Mutating a nanobody against a DUF1508 protein

The target is a DUF1508 domain-containing protein from Betaproteobacteria: MSASFQLKKSVDGQFYFSLRAADGLSVLRSETYTTLASARNGIESVRKNAGTESRYAFEKSANGKSYFNLKAANGQIIGSSPLYADPNGAKQAADTVRHHAATAPVHDA

The starting nanobody, numbered sequentially along its chain: QLQLVESGGGLVQAGGSMRLSCAASRNIDIYYMGWHRQAPGKQRELVAKIGNRSTYYADSVKGRFTISRDNTKNTVYLQMNSLKVEDTAVYYCAATGWWGEEKYWGQGTQVTVSS

Predicted complex (target, then binder):
Amino acid sequence: MSASFQLKKSVDGQFYFSLRAADGLSVLRSETYTTLASARNGIESVRKNAGTESRYAFEKSANGKSYFNLKAANGQIIGSSPLYADPNGAKQAADTVRHHAATAPVHDA
Amino acid sequence: QLQLVESGGGLVQAGGSMRLSCAASRNIDIYYMGWHRQAPGKQRELVAKIGNRSTYYADSVKGRFTISRDNTKNTVYLQMNSLKVEDTAVYYCAATGWWGEEKYWGQGTQVTVSS
């Protein structure tokens, strides 16, 4: 099983995506978009930016857990990782995005 | 851990305007921020929600209320115009992570609209 984007509809009718790693666990999720087309453009932005190390910002959450944001060139956050208790979890998730996002297929869920 | 403190509530006459503020103790970049309200005898209801690229408004407030955020100040605002007596409620600031795993509430601020 390879990594793939999952394009989803939220309960309020908006759209979002996640990147699921080969082990089935999600490593990146977007915020919601008002249209399907915007969510698809968000996926393309992840593909374009995932290979650029400077687009990753590693952060701490309000509860002290570790995560990263992936940013577009204009500084907007296009995806955020889960919150991990161990900083290595966030680093491993970023490696998955870096190595696999550009070629990951999109599945409508 | 994430503390939310509302301010700006009070008494206002019907037809008037009021601006609520919500200060967060930490970075809000990965949170949906929102305002909920609870009128006497009613259930708490979502009034408005804002992400970094999207907004939502309850039908009862569309066109009268505007939610906004300033991530550099960790602050969220609710501009309330054309206030009605039925807008009287305790207004609560809320933060929800993009993944839904963290949710935080403020203590609330009273808004009273008199006729």

All structures and binding changes here are computed predictions, not laboratory observations.

With G51V, W98M and E102Y in place, predicted binding falls. In the starting binder, Trp98 lies against target Ser30, Glu31, Ile77, Gly79 and Ser80, Glu102 hydrogen-bonds to target Asn63, and Gly51 grazes target Glu31. Methionine may cover that patch less well than a flat ring, but the mutant has no reliable pose to check.

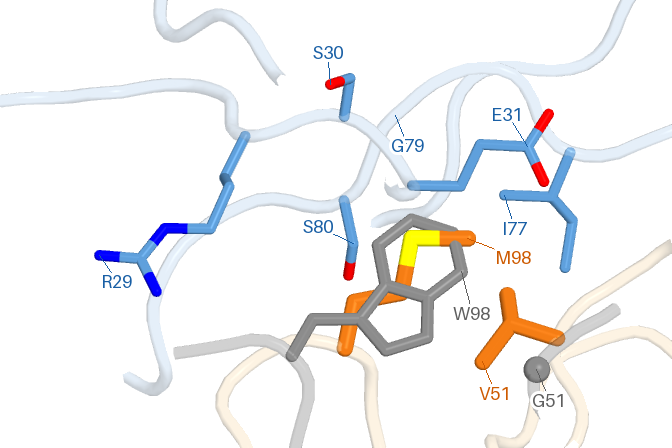
W98M and G51V near target Glu31 and Ile77, with old side chains gray, new ones orange and target residues blue. Only one of the repeated predictions is pictured each time, with dashes for its possible hydrogen bonds; the description keeps to bonds found in a majority of the models.

Under W98F and W99F, modelled affinity moves downward. Binder Trp99 contacts target Ser26, Leu28, Arg29 and Pro82 and hydrogen-bonds to the target backbone at Ser80 and Ser81. The new contacts are uncertain, but phenylalanine is smaller and lacks the indole NH, which could matter at either site.

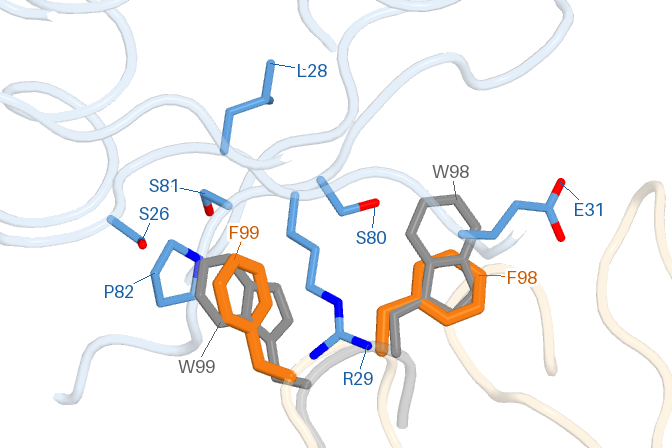
W99F and W98F near target Leu28, Arg29 and Glu31.

Due to I30F, G51L and Y104R, the predicted interaction is undermined. Binder Ile30 rests on target Tyr67, and binder Tyr104 hydrogen-bonds to target Asn63. With no dependable pose, crowding where glycine used to be is only a guess.

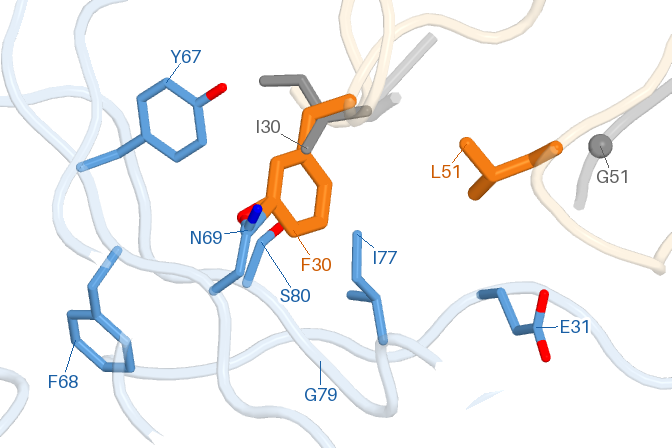
I30F and G51L near target Tyr67 and Glu31.

When you put R53I, W98F and W99M into the binder, predicted affinity falls. Its Arg53 forms a salt bridge with target Glu31, leans on target Tyr33 and hydrogen-bonds to the backbone of target Ile77. Isoleucine's side chain can make neither polar link, though losing both tryptophans could equally explain this poorly placed mutant.

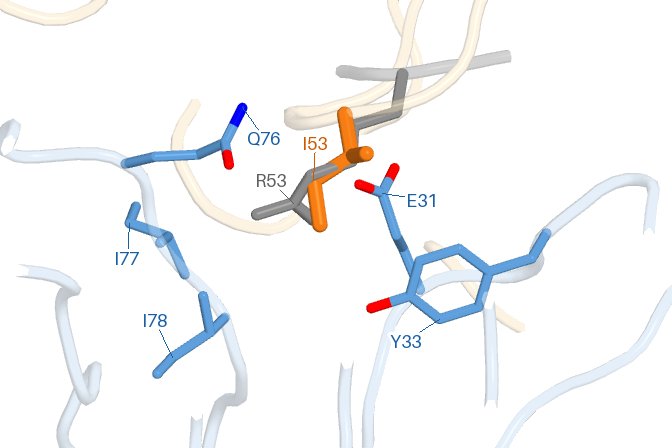
R53I near target Glu31, Tyr33 and Ile77.

Computed binding after R53I, W99M and E102D is worse than that of the best design so far, still the starting one. Keeping binder Trp98 is not enough. The shorter Asp102 might also struggle to reach target Asn63, but the geometry is unresolved.

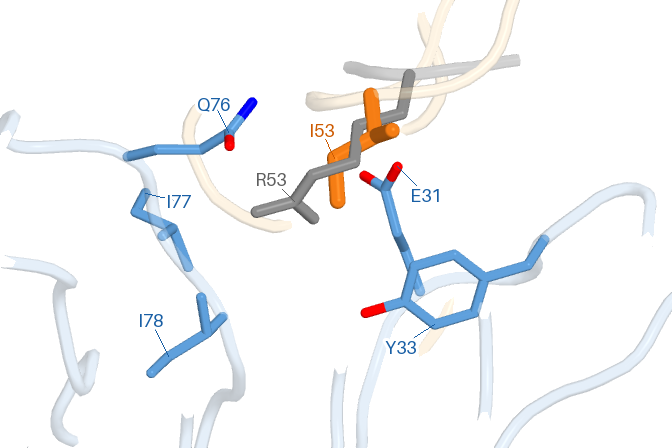
R53I beside target Tyr33, Gln76 and Ile77.

The I30L and Y104F mutant brings no predicted gain or loss. Binder Leu30 keeps target Tyr67 and adds target Asn69 and Ile77. Phe104, lacking the hydroxyl, trades the hydrogen bond to target Asn63 for packing against target Ala62, while binder Glu102 gains a bond to the Asn63 backbone. These changes may cancel, and neither mutation is kept.

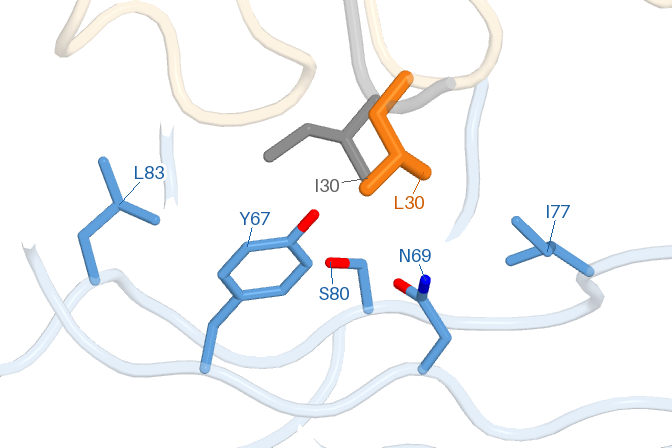
I30L near target Tyr67, Asn69 and Ile77.

With I30M and S54R in place, modelled binding falls. Binder Ser54 only brushes target Gln14, Thr32 and Thr34. Arginine may be too long there, or methionine too flexible against target Tyr67, but no trustworthy pose settles it.

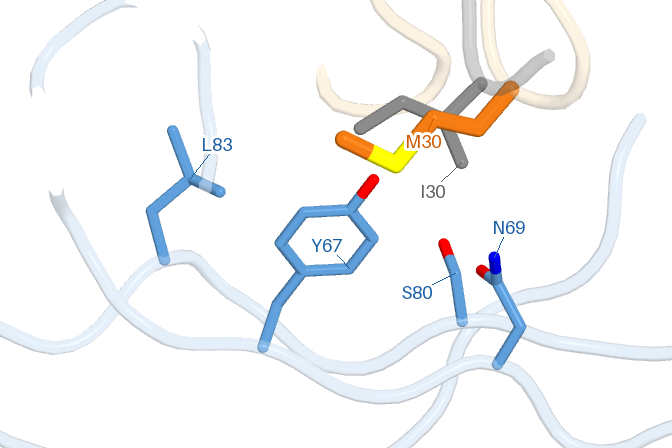
I30M near target Tyr67 and Ser80.

Under Y32N and R53E, predicted affinity hardly moves, and neither is kept. Binder Tyr32 lies on target Glu31 and hydrogen-bonds to the backbone of target Thr32. Removing that ring and reversing a charge beside Glu31 looks costly, so the old contacts don't explain the tie, and the new pose is doubtful.

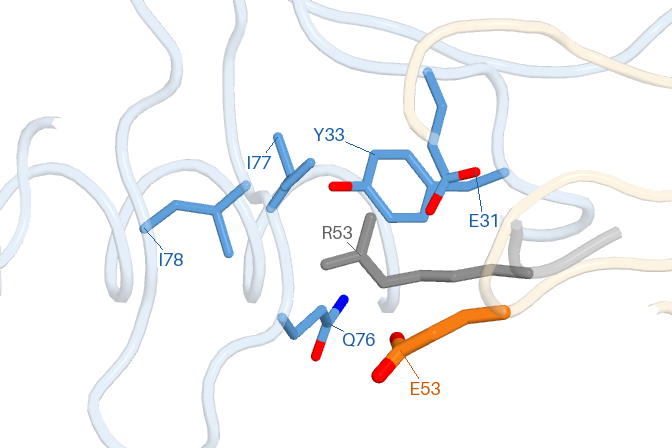
R53E near target Glu31 and Tyr33.

Due to K49N, N52H and W99E, the modelled interaction is undermined. Binder Lys49 forms a salt bridge with target Asp12, and the binder backbone at Asn52 bonds to target Glu31. The new arrangement is unclear, but losing that charge pair and putting a carboxylate near target Leu28 are both plausible costs.

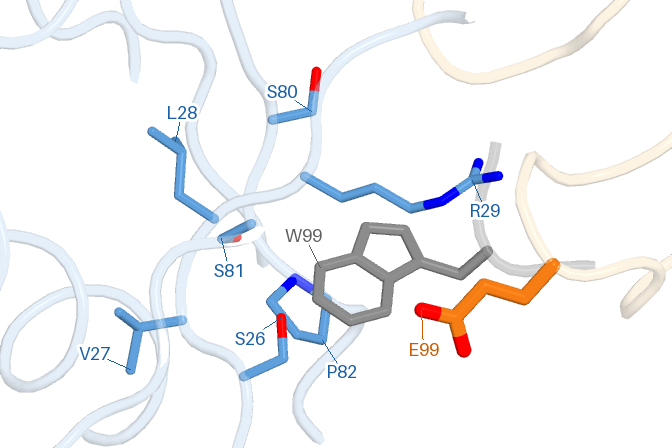
W99E near target Leu28, Arg29 and Pro82.

When you put Y31S and N52Y into the binder, expected affinity falls. Its Tyr31 only skims target Ala62, and Asn52 bonds through backbone atoms that tyrosine also has. The old contacts offer no clear cause, and the new ones cannot be assigned.

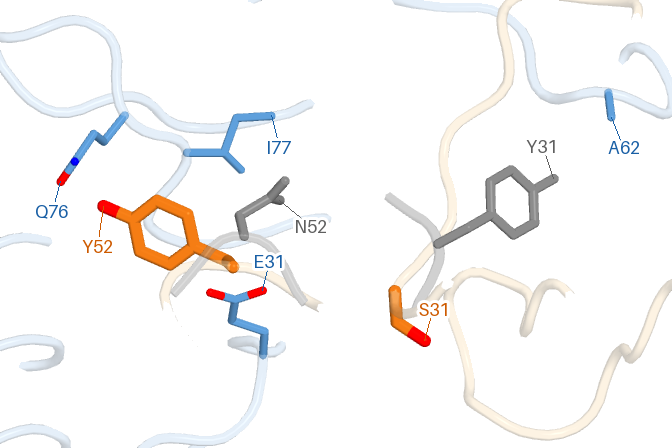
N52Y and Y31S laid onto the earlier design's pose, near target Glu31 and Ala62.

The I30Y and Y104W mutant is a keeper, predicted to bind better. Binder Tyr30 retains target Tyr67 and reaches target Ser80, while Trp104 replaces a hydrogen bond with packing against target Ala62 and Asn63. Binder Glu102 shifts its bond from the side chain of Asn63 to its backbone. Broader aromatic coverage may be the benefit, and both mutations carry forward.

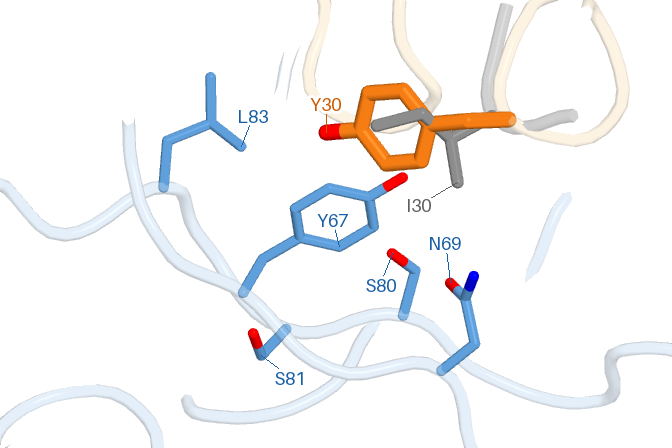
I30Y near target Tyr67 and Ser80.

With S54N, W99M and W104Y in place, predicted binding falls below the new best design so far. In that design, binder Ser54 hydrogen-bonds to both the side chain and backbone of target Thr32. Asparagine may fit there less neatly, but two tryptophans also go, and the mutant cannot be placed reliably.

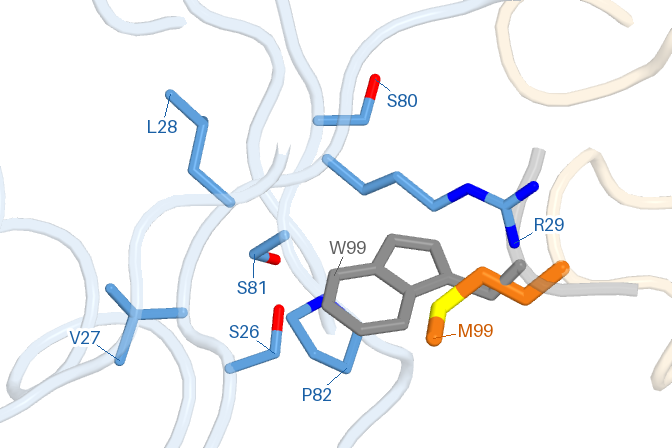
W99M near target Leu28, Arg29 and Ser81.

Under R53K and E102L, modelled affinity moves sharply downward. Binder Glu102 hydrogen-bonds to target Ser61 and the backbone of target Asn63, which leucine's side chain cannot do. Lysine keeps arginine's charge near target Glu31 but lacks its flat, multiple-donor head. Either could contribute, as the pose is uncertain.

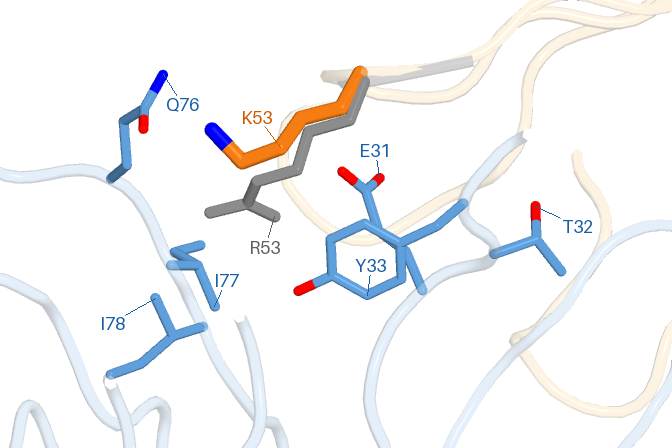
R53K laid onto the earlier design's pose, near target Glu31 and Ile77.

Due to Y32D and W98F, the predicted interaction is undermined. Both original binder rings touch target Glu31. An aspartate could repel that glutamate, although no firm pose confirms it.

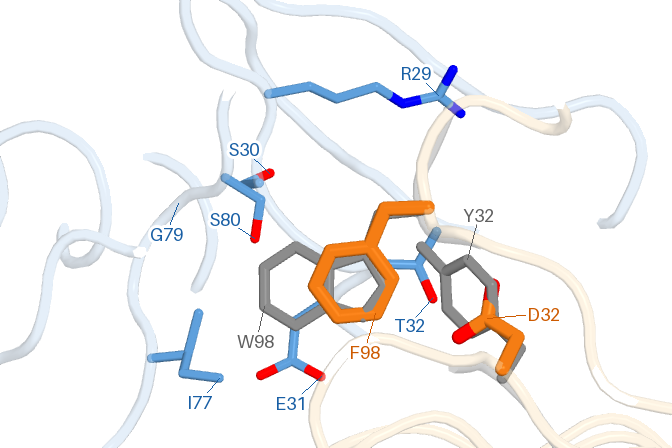
W98F and Y32D near target Glu31 and Thr32.

When you put R26S, D29I and Y56R into the binder, computed affinity falls. Its Arg26 bonds to the backbone of target Ser61, Asp29 grazes target Ile77, and Tyr56 rests on target Asp12. Serine may be too short to keep that bond, and the pose is too uncertain to say whether Arg56 pairs with Asp12.

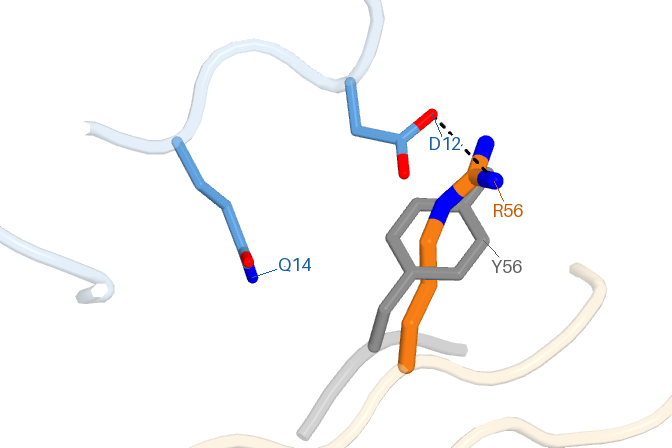
Y56R near target Asp12 and Gln14.

Predicted binding after S54H, W99L and E101Y is far worse than that of the best design so far. Leucine probably cannot fill the broad site of binder Trp99. Meanwhile, bulkier rings replace Ser54 beside target Thr32 and Glu101 beside target Leu83. Their new contacts are unknown, and the effects cannot be separated.

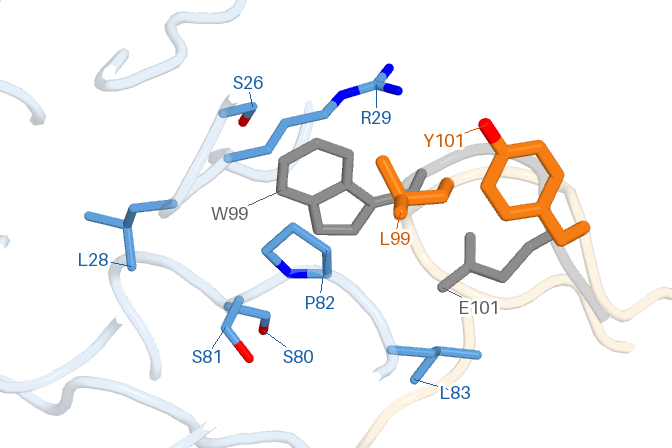
W99L and E101Y near target Leu28, Pro82 and Leu83.

The G97T and W98F mutant is kept, with better predicted binding. Binder Phe98 retains only target Glu31 from the tryptophan's patch, and position 97 makes no steady target contact before or after. Elsewhere, binder Tyr30 gains a bond to the backbone of target Ser81 and packing on target Leu83, whose backbone now bonds to binder Glu101. The binder loses its Lys49 salt bridge and the Glu102 bond to the backbone of target Asn63. Threonine may reshape the loop, but neither mutation is tested alone.

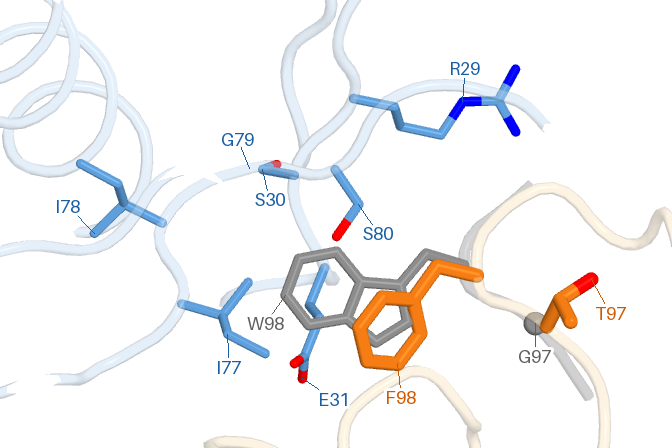
W98F and G97T near target Ser30, Glu31 and Ile77.

With D29Y, Y30V and R53Y added, predicted binding rises, and all three stay. Binder Tyr29 packs against target Ile77, which aspartate only grazed. Arg53 has already lost its salt bridge, and Tyr53 keeps its contacts with target Tyr33 and the Ile77 backbone while adding packing on target Glu31. Binder Ser54 also reaches Tyr33. These gains apparently outweigh Val30's much lighter contact around target Tyr67 and the lost links from binder Arg26 and Trp104 to target Lys60 and Asn63, respectively.

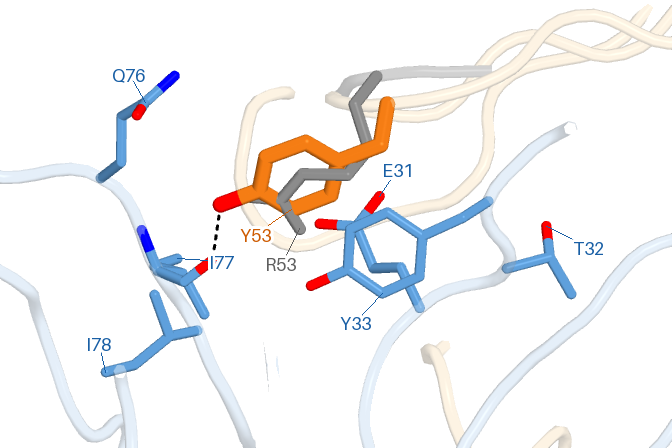
R53Y near target Glu31, Tyr33 and Ile77.

The best design overall carries D29Y, I30V, R53Y, G97T, W98F and Y104W. It is predicted to bind far better than the start, with a moderately confident interface: QLQLVESGGGLVQAGGSMRLSCAASRNIYVYYMGWHRQAPGKQRELVAKIGNYSTYYADSVKGRFTISRDNTKNTVYLQMNSLKVEDTAVYYCAATTFWGEEKWWGQGTQVTVSS

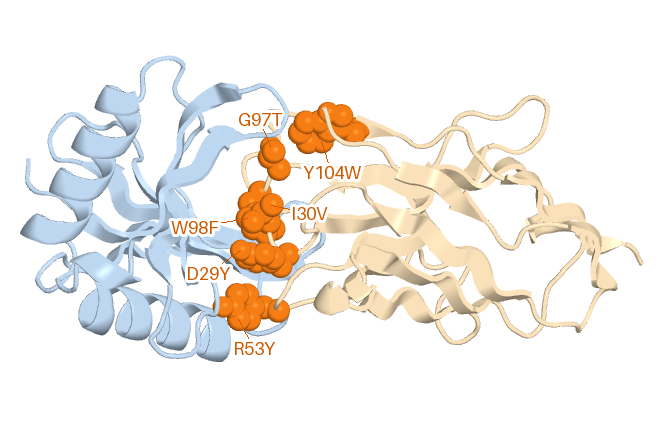
The final complex, with the target pale blue, the binder pale orange and side chains that differ from the start as orange spheres.

For this target, the predictions favor tryptophan at binder position 99, spanning target Leu28, Arg29 and Ser80 to Pro82. Every mutant replacing it fares worse, though none changes it alone. They also favor aromatic binder residues around target Glu31 (Tyr32, Tyr53 and Phe98), against target Ile77 (Tyr29) and against target Ala62 (Trp104). Binder position 53 needs no positive charge, and position 30 can be large or small depending on the accompanying mutations.

For polar contacts, they favor keeping binder Asn52 at target Glu31, Ser54 at target Gln14 and Thr32, Glu101 at target Leu83, and Glu102 at target Ser61 and Asn63. Binder Lys49 also pairs with target Asp12 again in the final model. On the evidence of combined mutations, the predictions argue against shrinking binder Trp99, replacing Glu102, or adding bulk at binder positions 51, 52 and 54.